Editing a nanobody against an archaeal peroxiredoxin

The target was a peroxiredoxin from Archaea: MQGGARREEGDDKAQRGEEGKEEGQEVHIVLVSKEASRAYPAFVLALGSVAMGAKCKVYCTMDALEIVKKGGASKITLAGAPSLEKYLKDAIAAGVKVTACGPSKEMLIQMGIRKDTLEEGVEFEDVIGFLNEALPAAKKGGMIVFL

The starting nanobody, numbered sequentially along its chain, was: QVQLVESGGGLVQAGGSLRLSCAASGRISIFLIMGWYRQAPGKQRELVAAIIVGLTPDYGDFVKGRFTISRGNAKNTVYLQMNSLSVEDTAVYYCAASNNLLAAIFPGRAELWDYWGQGTQVTVSS

The two are predicted to dock like this:
Amino acid sequence: MQGGARREEGDDKAQRGEEGKEEGQEVHIVLVSKEASRAYPAFVLALGSVAMGAKCKVYCTMDALEIVKKGGASKITLAGAPSLEKYLKDAIAAGVKVTACGPSKEMLIQMGIRKDTLEEGVEFEDVIGFLNEALPAAKKGGMIVFL
Amino acid sequence: QVQLVESGGGLVQAGGSLRLSCAASGRISIFLIMGWYRQAPGKQRELVAAIIVGLTPDYGDFVKGRFTISRGNAKNTVYLQMNSLSVEDTAVYYCAASNNLLAAIFPGRAELWDYWGQGTQVTVSS
């Protein structure tokens, strides 16, 4: 298992597609809704993206912040489907970066969102932090998806 | 053309174990979800186990911890370890795979799965 890229491009080995290299795809998903019909597909797409070798982030904002509070995902269900909590936790374990919008302390307090109330593995990220990663990724052909 | 090939079925005495294997061939680099269904005579096909890439497995209620699905190191290979078998486990076991998002959300709905193997018979004698 190779964790890191090491061999930098110091030696003009500039073969495009050498070794069948996969495209360094990045997938950024902005999850706005807590509706099951949007939240479930968001995490399935995230898991599929990682399975295909992409780096994936799910940036939760608005109503979706309820999903990433401790215990929040377990309250969102679809009959006949596993719990959304399973999808969230498995996505984090698979390497999906899950972040929660945190624009201001007043807004977070008003929503009852604090660092110790988020699911383990979820980090705060403001919108500029998100864009600082998403915009360069999009310039390289990455995907930005709103749900 | 995608082809799923099962192996490992057969006759086993009650209380015994079997390990089923499934390998997919074809042009698809990875399946989002793979799993196992079974169908006993006169019954509907029912989910035994499903595994989405990166997720913990999902099992049918009747499994009760006796079976374990796992992915192999080779791409698009899954196994089903079946322990503590009883006569009620006698069935044809089908490997299934899909890149349908709905199948990944509702793995127990057989009609949503895109690809199926021909099945392997498991017979448990008393």

All structures and outcomes here came from computational prediction, not from experiment.

The first mutant changed the nanobody's glycine 54 to asparagine and leucine 101 to phenylalanine. It was a poorer predicted binder. Gly54, in CDR2, had lacked a steady partner, while Leu101, in CDR3, had rested on the target's helical Pro41, Val44 and Leu45. A rigid ring may have suited that patch less well, but the mutant could not be placed reliably.

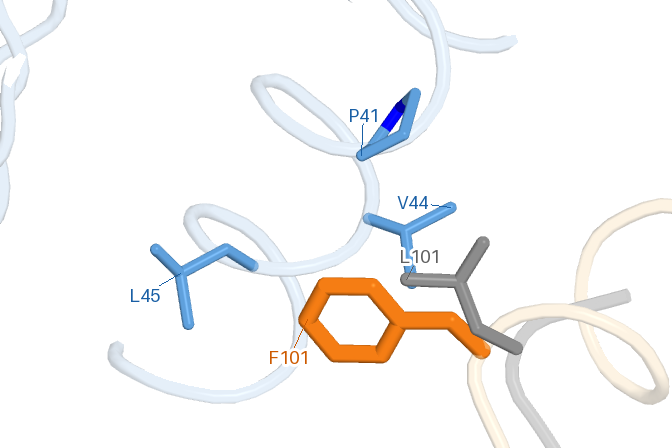
Leucine 101 to phenylalanine, with the old side chain gray, the new one orange, and target Pro41, Val44 and Leu45 blue. Here and below, any dashes link polar atoms that lie close in one sampled model; the description keeps to bonds found in a majority of the models.

Changing both glycine 54 and leucine 101 to tryptophan was also expected to reduce affinity. No trustworthy arrangement emerged, so crowding of the target helix by the large rings remained only a possible cause.

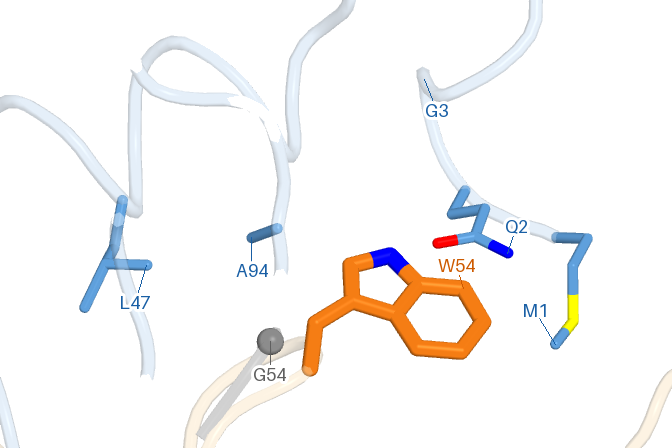
Glycine 54 to tryptophan, shown with target Leu47 and Ala94.

Next came leucine 101 to isoleucine with isoleucine 105 to phenylalanine, and the modelled interface deteriorated sharply. In the parent sequence, these CDR3 residues had together covered the target's Tyr40, Pro41, Val44 and Leu45. The new contacts were uncertain, but both edits preserved hydrophobicity, suggesting that shape mattered here.

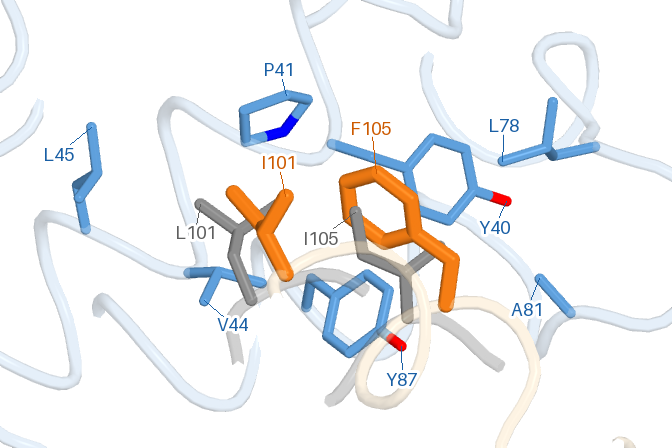
Leucine 101 to isoleucine and isoleucine 105 to phenylalanine, with target Tyr40, Pro41, Val44 and Leu45.

Pairing glycine 54 to glutamate with phenylalanine 106 to methionine gave a poorer predicted binder. Phe106, in CDR3, had lain against a target loop at Leu78, Gly80 and Ala81. Without a dependable model of the mutant, the added charge and the missing ring were both suspects.

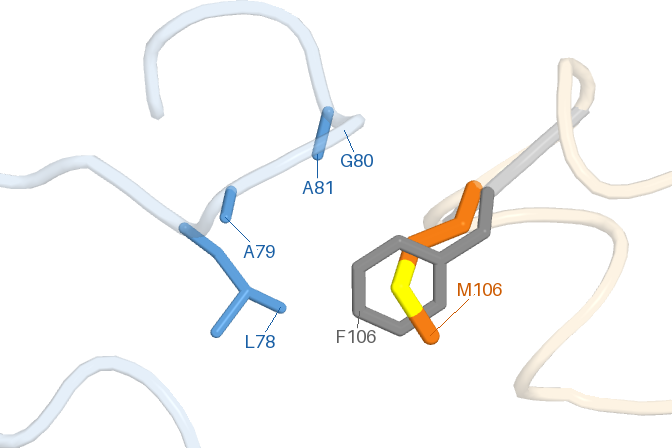
Phenylalanine 106 to methionine, beside target Leu78, Ala79, Gly80 and Ala81.

Another mutant combined leucine 32 to serine, leucine 55 to tyrosine and proline 57 to tryptophan. Predicted affinity fell steeply. Leu32, in CDR1, had met the target's Val44; in CDR2, Leu55 had met target Leu47 and Asp90, and Pro57 had grazed target Lys86. Losing a nonpolar contact while adding two bulky rings may have been too disruptive, though the mutant's position was unresolved.

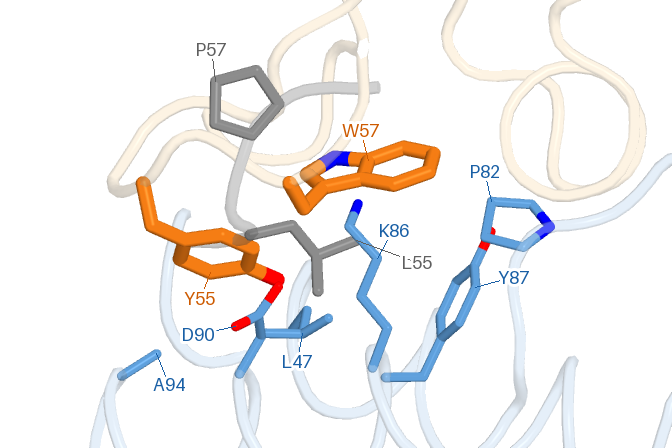
Leucine 55 to tyrosine and proline 57 to tryptophan, overlaid on the parent's pose, with target Leu47, Lys86 and Asp90.

Within CDR2, isoleucine 52 to valine, glycine 54 to leucine and aspartate 58 to phenylalanine were tried together. The modelled interface improved, and this became the parent sequence. Val52 gave up isoleucine's contact with the target's Tyr87, but Leu54 now reached target Val50, Ala51 and Ala94. Where Asp58 had only brushed target Pro82 and Lys86, Phe58 settled against both and against Tyr87. The binder's Thr56 also gained a hydrogen bond to that lysine. Wider nonpolar coverage probably helped, though no single edit could be credited.

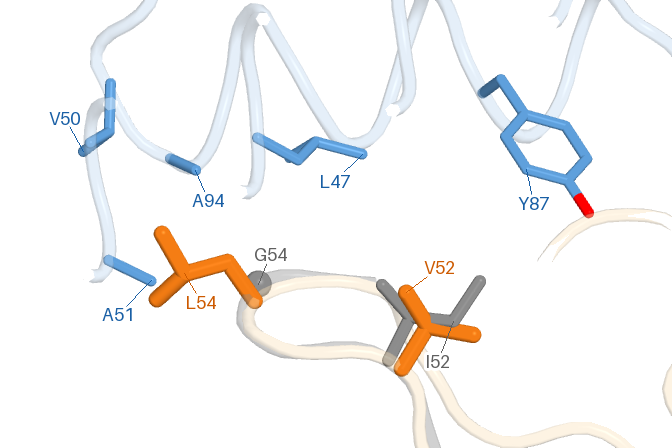
Glycine 54 to leucine and isoleucine 52 to valine, with target Val50, Ala51, Tyr87 and Ala94.

On that background, valine 53 to phenylalanine with leucine 55 to histidine made a far poorer predicted binder. Val53 had touched the target's Ala51, and Leu55 its Leu47, Tyr87 and Asp90. No convincing complex was found, perhaps because rings fitted badly so close to the helices.

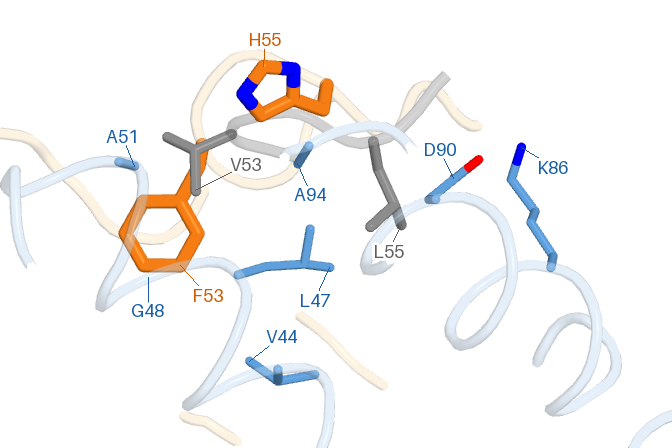
Valine 53 to phenylalanine and leucine 55 to histidine, with target Leu47, Ala51 and Asp90.

Leucine 55 to alanine with phenylalanine 106 to methionine was expected to enhance affinity greatly, and both edits were carried forward. Each new side chain touched less: Ala55 kept only the target's Asp90, and Met106 only its Leu78. Elsewhere, the binder's Val52, Ile105 and Pro107 gained contacts with target Tyr87, Val44 and Pro82, respectively, while its Ile30, Phe58 and Ala104 eased away from target Ala51, Lys86 and Val44. Smaller or more flexible side chains may have let the loops reseat, although the contacts alone did not explain so large a gain.

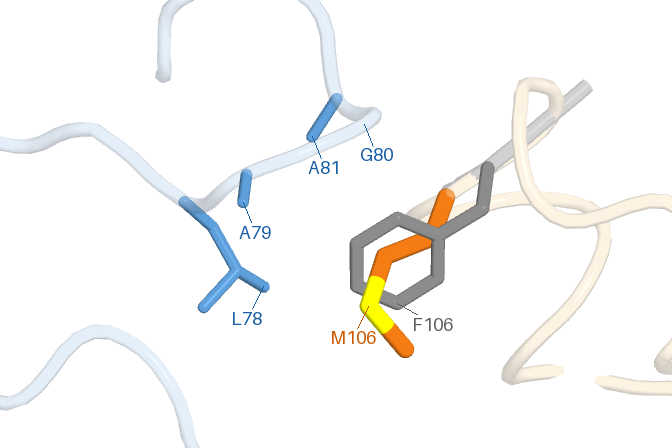
Phenylalanine 106 to methionine, with the target stretch from Leu78 to Ala81.

The next mutant carried leucine 54 to tyrosine, threonine 56 to glycine and phenylalanine 58 to asparagine. Its modelled interface deteriorated badly. Tyr54 held the target's Val50 and Ala51 but lost Ala94. Gly56 retained backbone hydrogen bonds to target Lys86 and Asp90, but lacked the hydroxyl that had also bonded to both. Asn58 stayed on target Pro82 and exchanged Ala81 for Lys86. CDR3 loosened too, with Leu101 leaving target Leu45 and Gly108 losing its backbone bond to target Gly80. Polar and nonpolar losses probably added up.

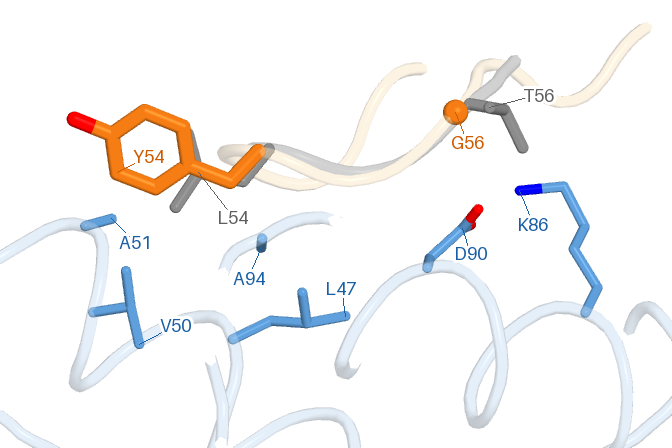
Leucine 54 to tyrosine and threonine 56 to glycine, with target Val50, Lys86, Asp90 and Ala94.

With valine 53 to glycine, leucine 54 to valine and threonine 56 to isoleucine, expected affinity dropped greatly. The mutant had no reliable placement. Plausibly, the shorter residues covered less around the target's Ala51, while isoleucine could not replace threonine's side-chain hydrogen bonds.

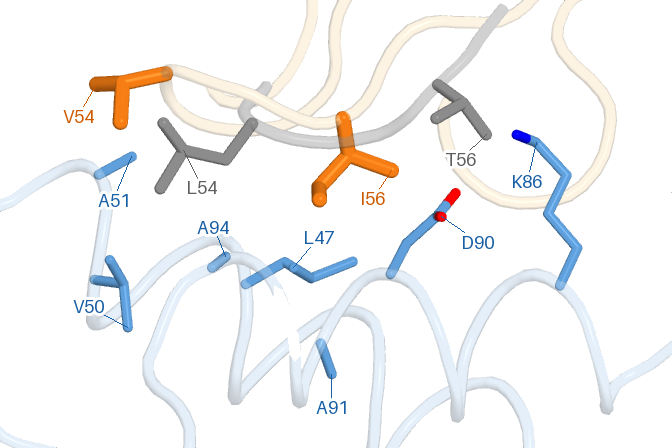
Threonine 56 to isoleucine and leucine 54 to valine, with target Val50, Ala51, Lys86 and Asp90.

In CDR1, serine 29 to glycine with isoleucine 30 to leucine left predicted affinity essentially unchanged, and the parent sequence stayed. Before and after, position 29 had no steady partner and position 30 only skimmed the target's Ala51.

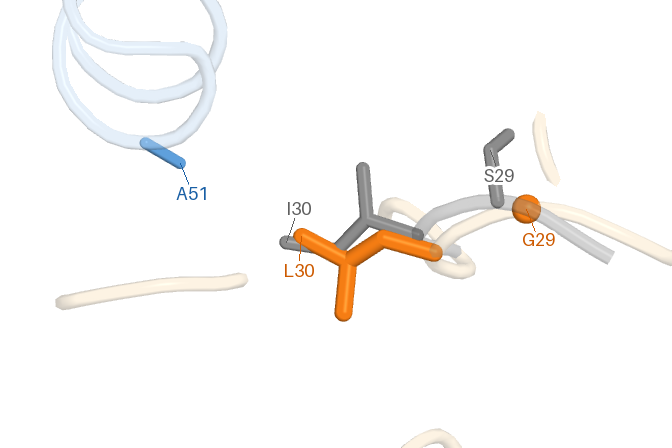
Serine 29 to glycine and isoleucine 30 to leucine, with target Ala51.

Isoleucine 30 to leucine then returned alongside alanine 104 to glycine. This was a better predicted binder and became the parent sequence. Leu30 now sat against the target's Ala51, while Gly104, in CDR3, preserved the backbone hydrogen bond to target Tyr87. Since Leu30 had made no evident difference beside Gly29, added backbone freedom at 104 may have contributed, but that edit was never tested alone.

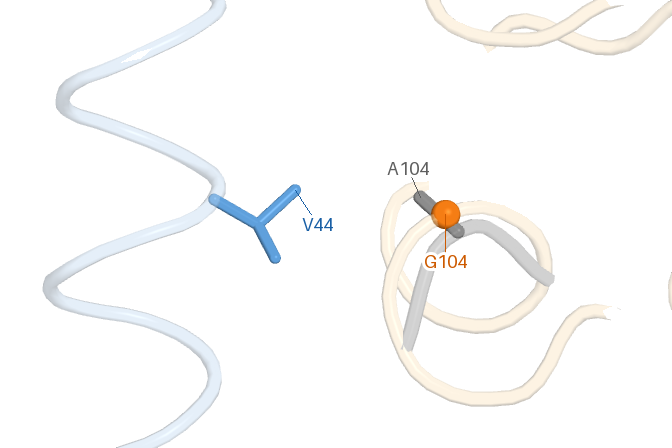
Alanine 104 to glycine, near target Val44.

Leucine 32 to arginine, valine 52 to isoleucine and threonine 56 to isoleucine followed, and were expected to reduce affinity severely. The old residues had engaged the target's Val44, its Tyr87, and its Lys86 and Asp90, respectively. The new contacts could not be established. Because Ile52 had been tolerated at the start, the likelier causes were a charge beside nonpolar surface and the lost hydroxyl.

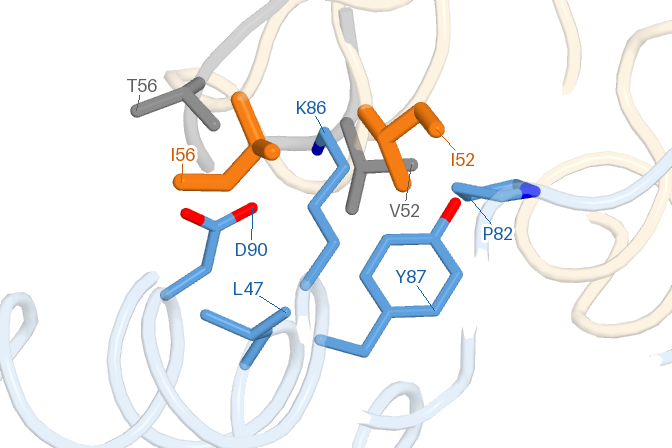
Threonine 56 to isoleucine and valine 52 to isoleucine, overlaid on the parent's pose, with target Lys86, Tyr87 and Asp90.

Combining valine 53 to glycine, methionine 106 to threonine and proline 107 to isoleucine produced a much poorer predicted binder. Gly53 merely grazed the target helix around Ala51, Thr106 met target Gly80 instead of Leu78, and Ile107 remained on target Pro82. The binder gained contacts with the target's Met52, Leu47 and Lys86, but Val52 left target Tyr87, Phe58 left target Ala81, and Gly108 lost its bond to target Gly80. The loops seemed to have shifted into a less favorable fit.

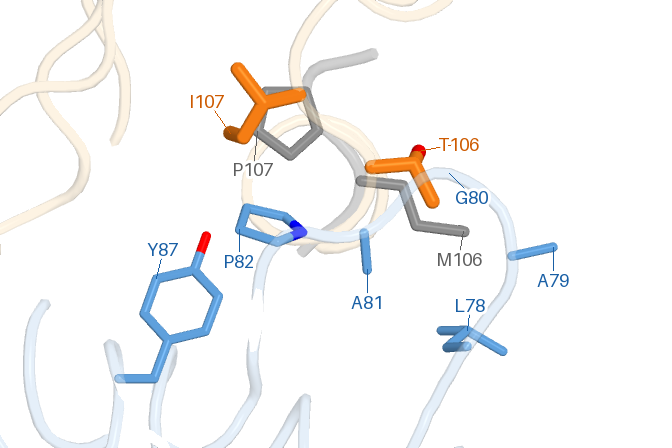
Methionine 106 to threonine and proline 107 to isoleucine, with target Leu78, Gly80 and Pro82.

After leucine 101 to phenylalanine and proline 107 to leucine, the modelled interface deteriorated greatly. Both positions kept their target partners, Val44 and Leu45 for Phe101 and Pro82 for Leu107. However, the binder's Phe58 lost target Ala81, its Ile105 lost target Val44, and its Gly108 again lost the backbone bond. Both replacements of Pro107 shared that last loss, hinting that proline helped hold CDR3 in shape.

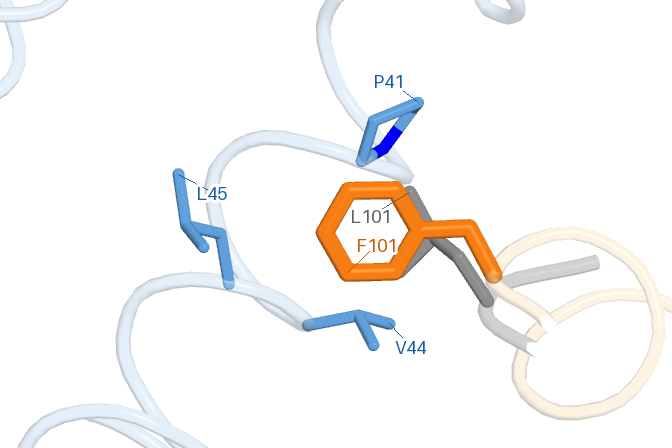
Leucine 101 to phenylalanine, with target Pro41, Val44 and Leu45.

The best design, a far better predicted binder than the start, carried Leu30, Val52, Leu54, Ala55, Phe58, Gly104 and Met106: QVQLVESGGGLVQAGGSLRLSCAASGRISLFLIMGWYRQAPGKQRELVAAIVVLATPFYGDFVKGRFTISRGNAKNTVYLQMNSLSVEDTAVYYCAASNNLLAGIMPGRAELWDYWGQGTQVTVSS

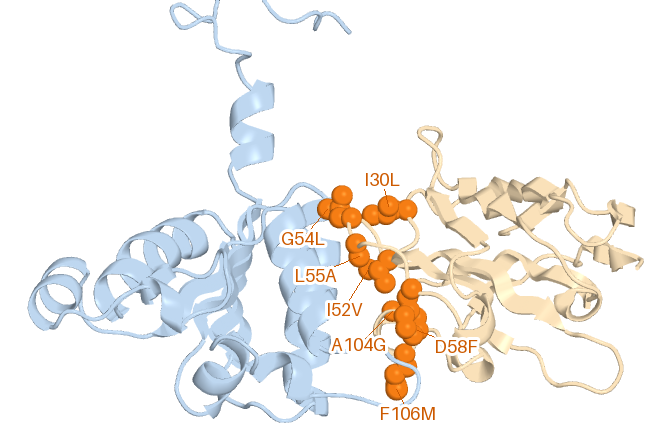
The whole final complex, with the target pale blue, the binder pale orange, and side chains that differ from the start as orange spheres.

Overall, the predictions favored aliphatic side chains against the target's helices: Leu32, Leu101 and Ile105 around target Val44, Leu30, Val53 and Leu54 around target Ala51, and Val52 on target Tyr87. Along the target loop from Leu78 to Pro82, they favored aromatic Phe58, flexible Met106 and rigid Pro107. Binder positions 55 and 104 were small in the preferred combination. Hydrogen bonds came from Thr56, whose hydroxyl suited the target's Lys86 and Asp90, and from the backbones of Gly104 and Gly108.

Because edits always came in groups, the warnings were tentative, but the predictions disfavored binders with rings at 53, 55 or 101, polar residues at 32, glycine at 53, or replacements for Thr56 or Pro107.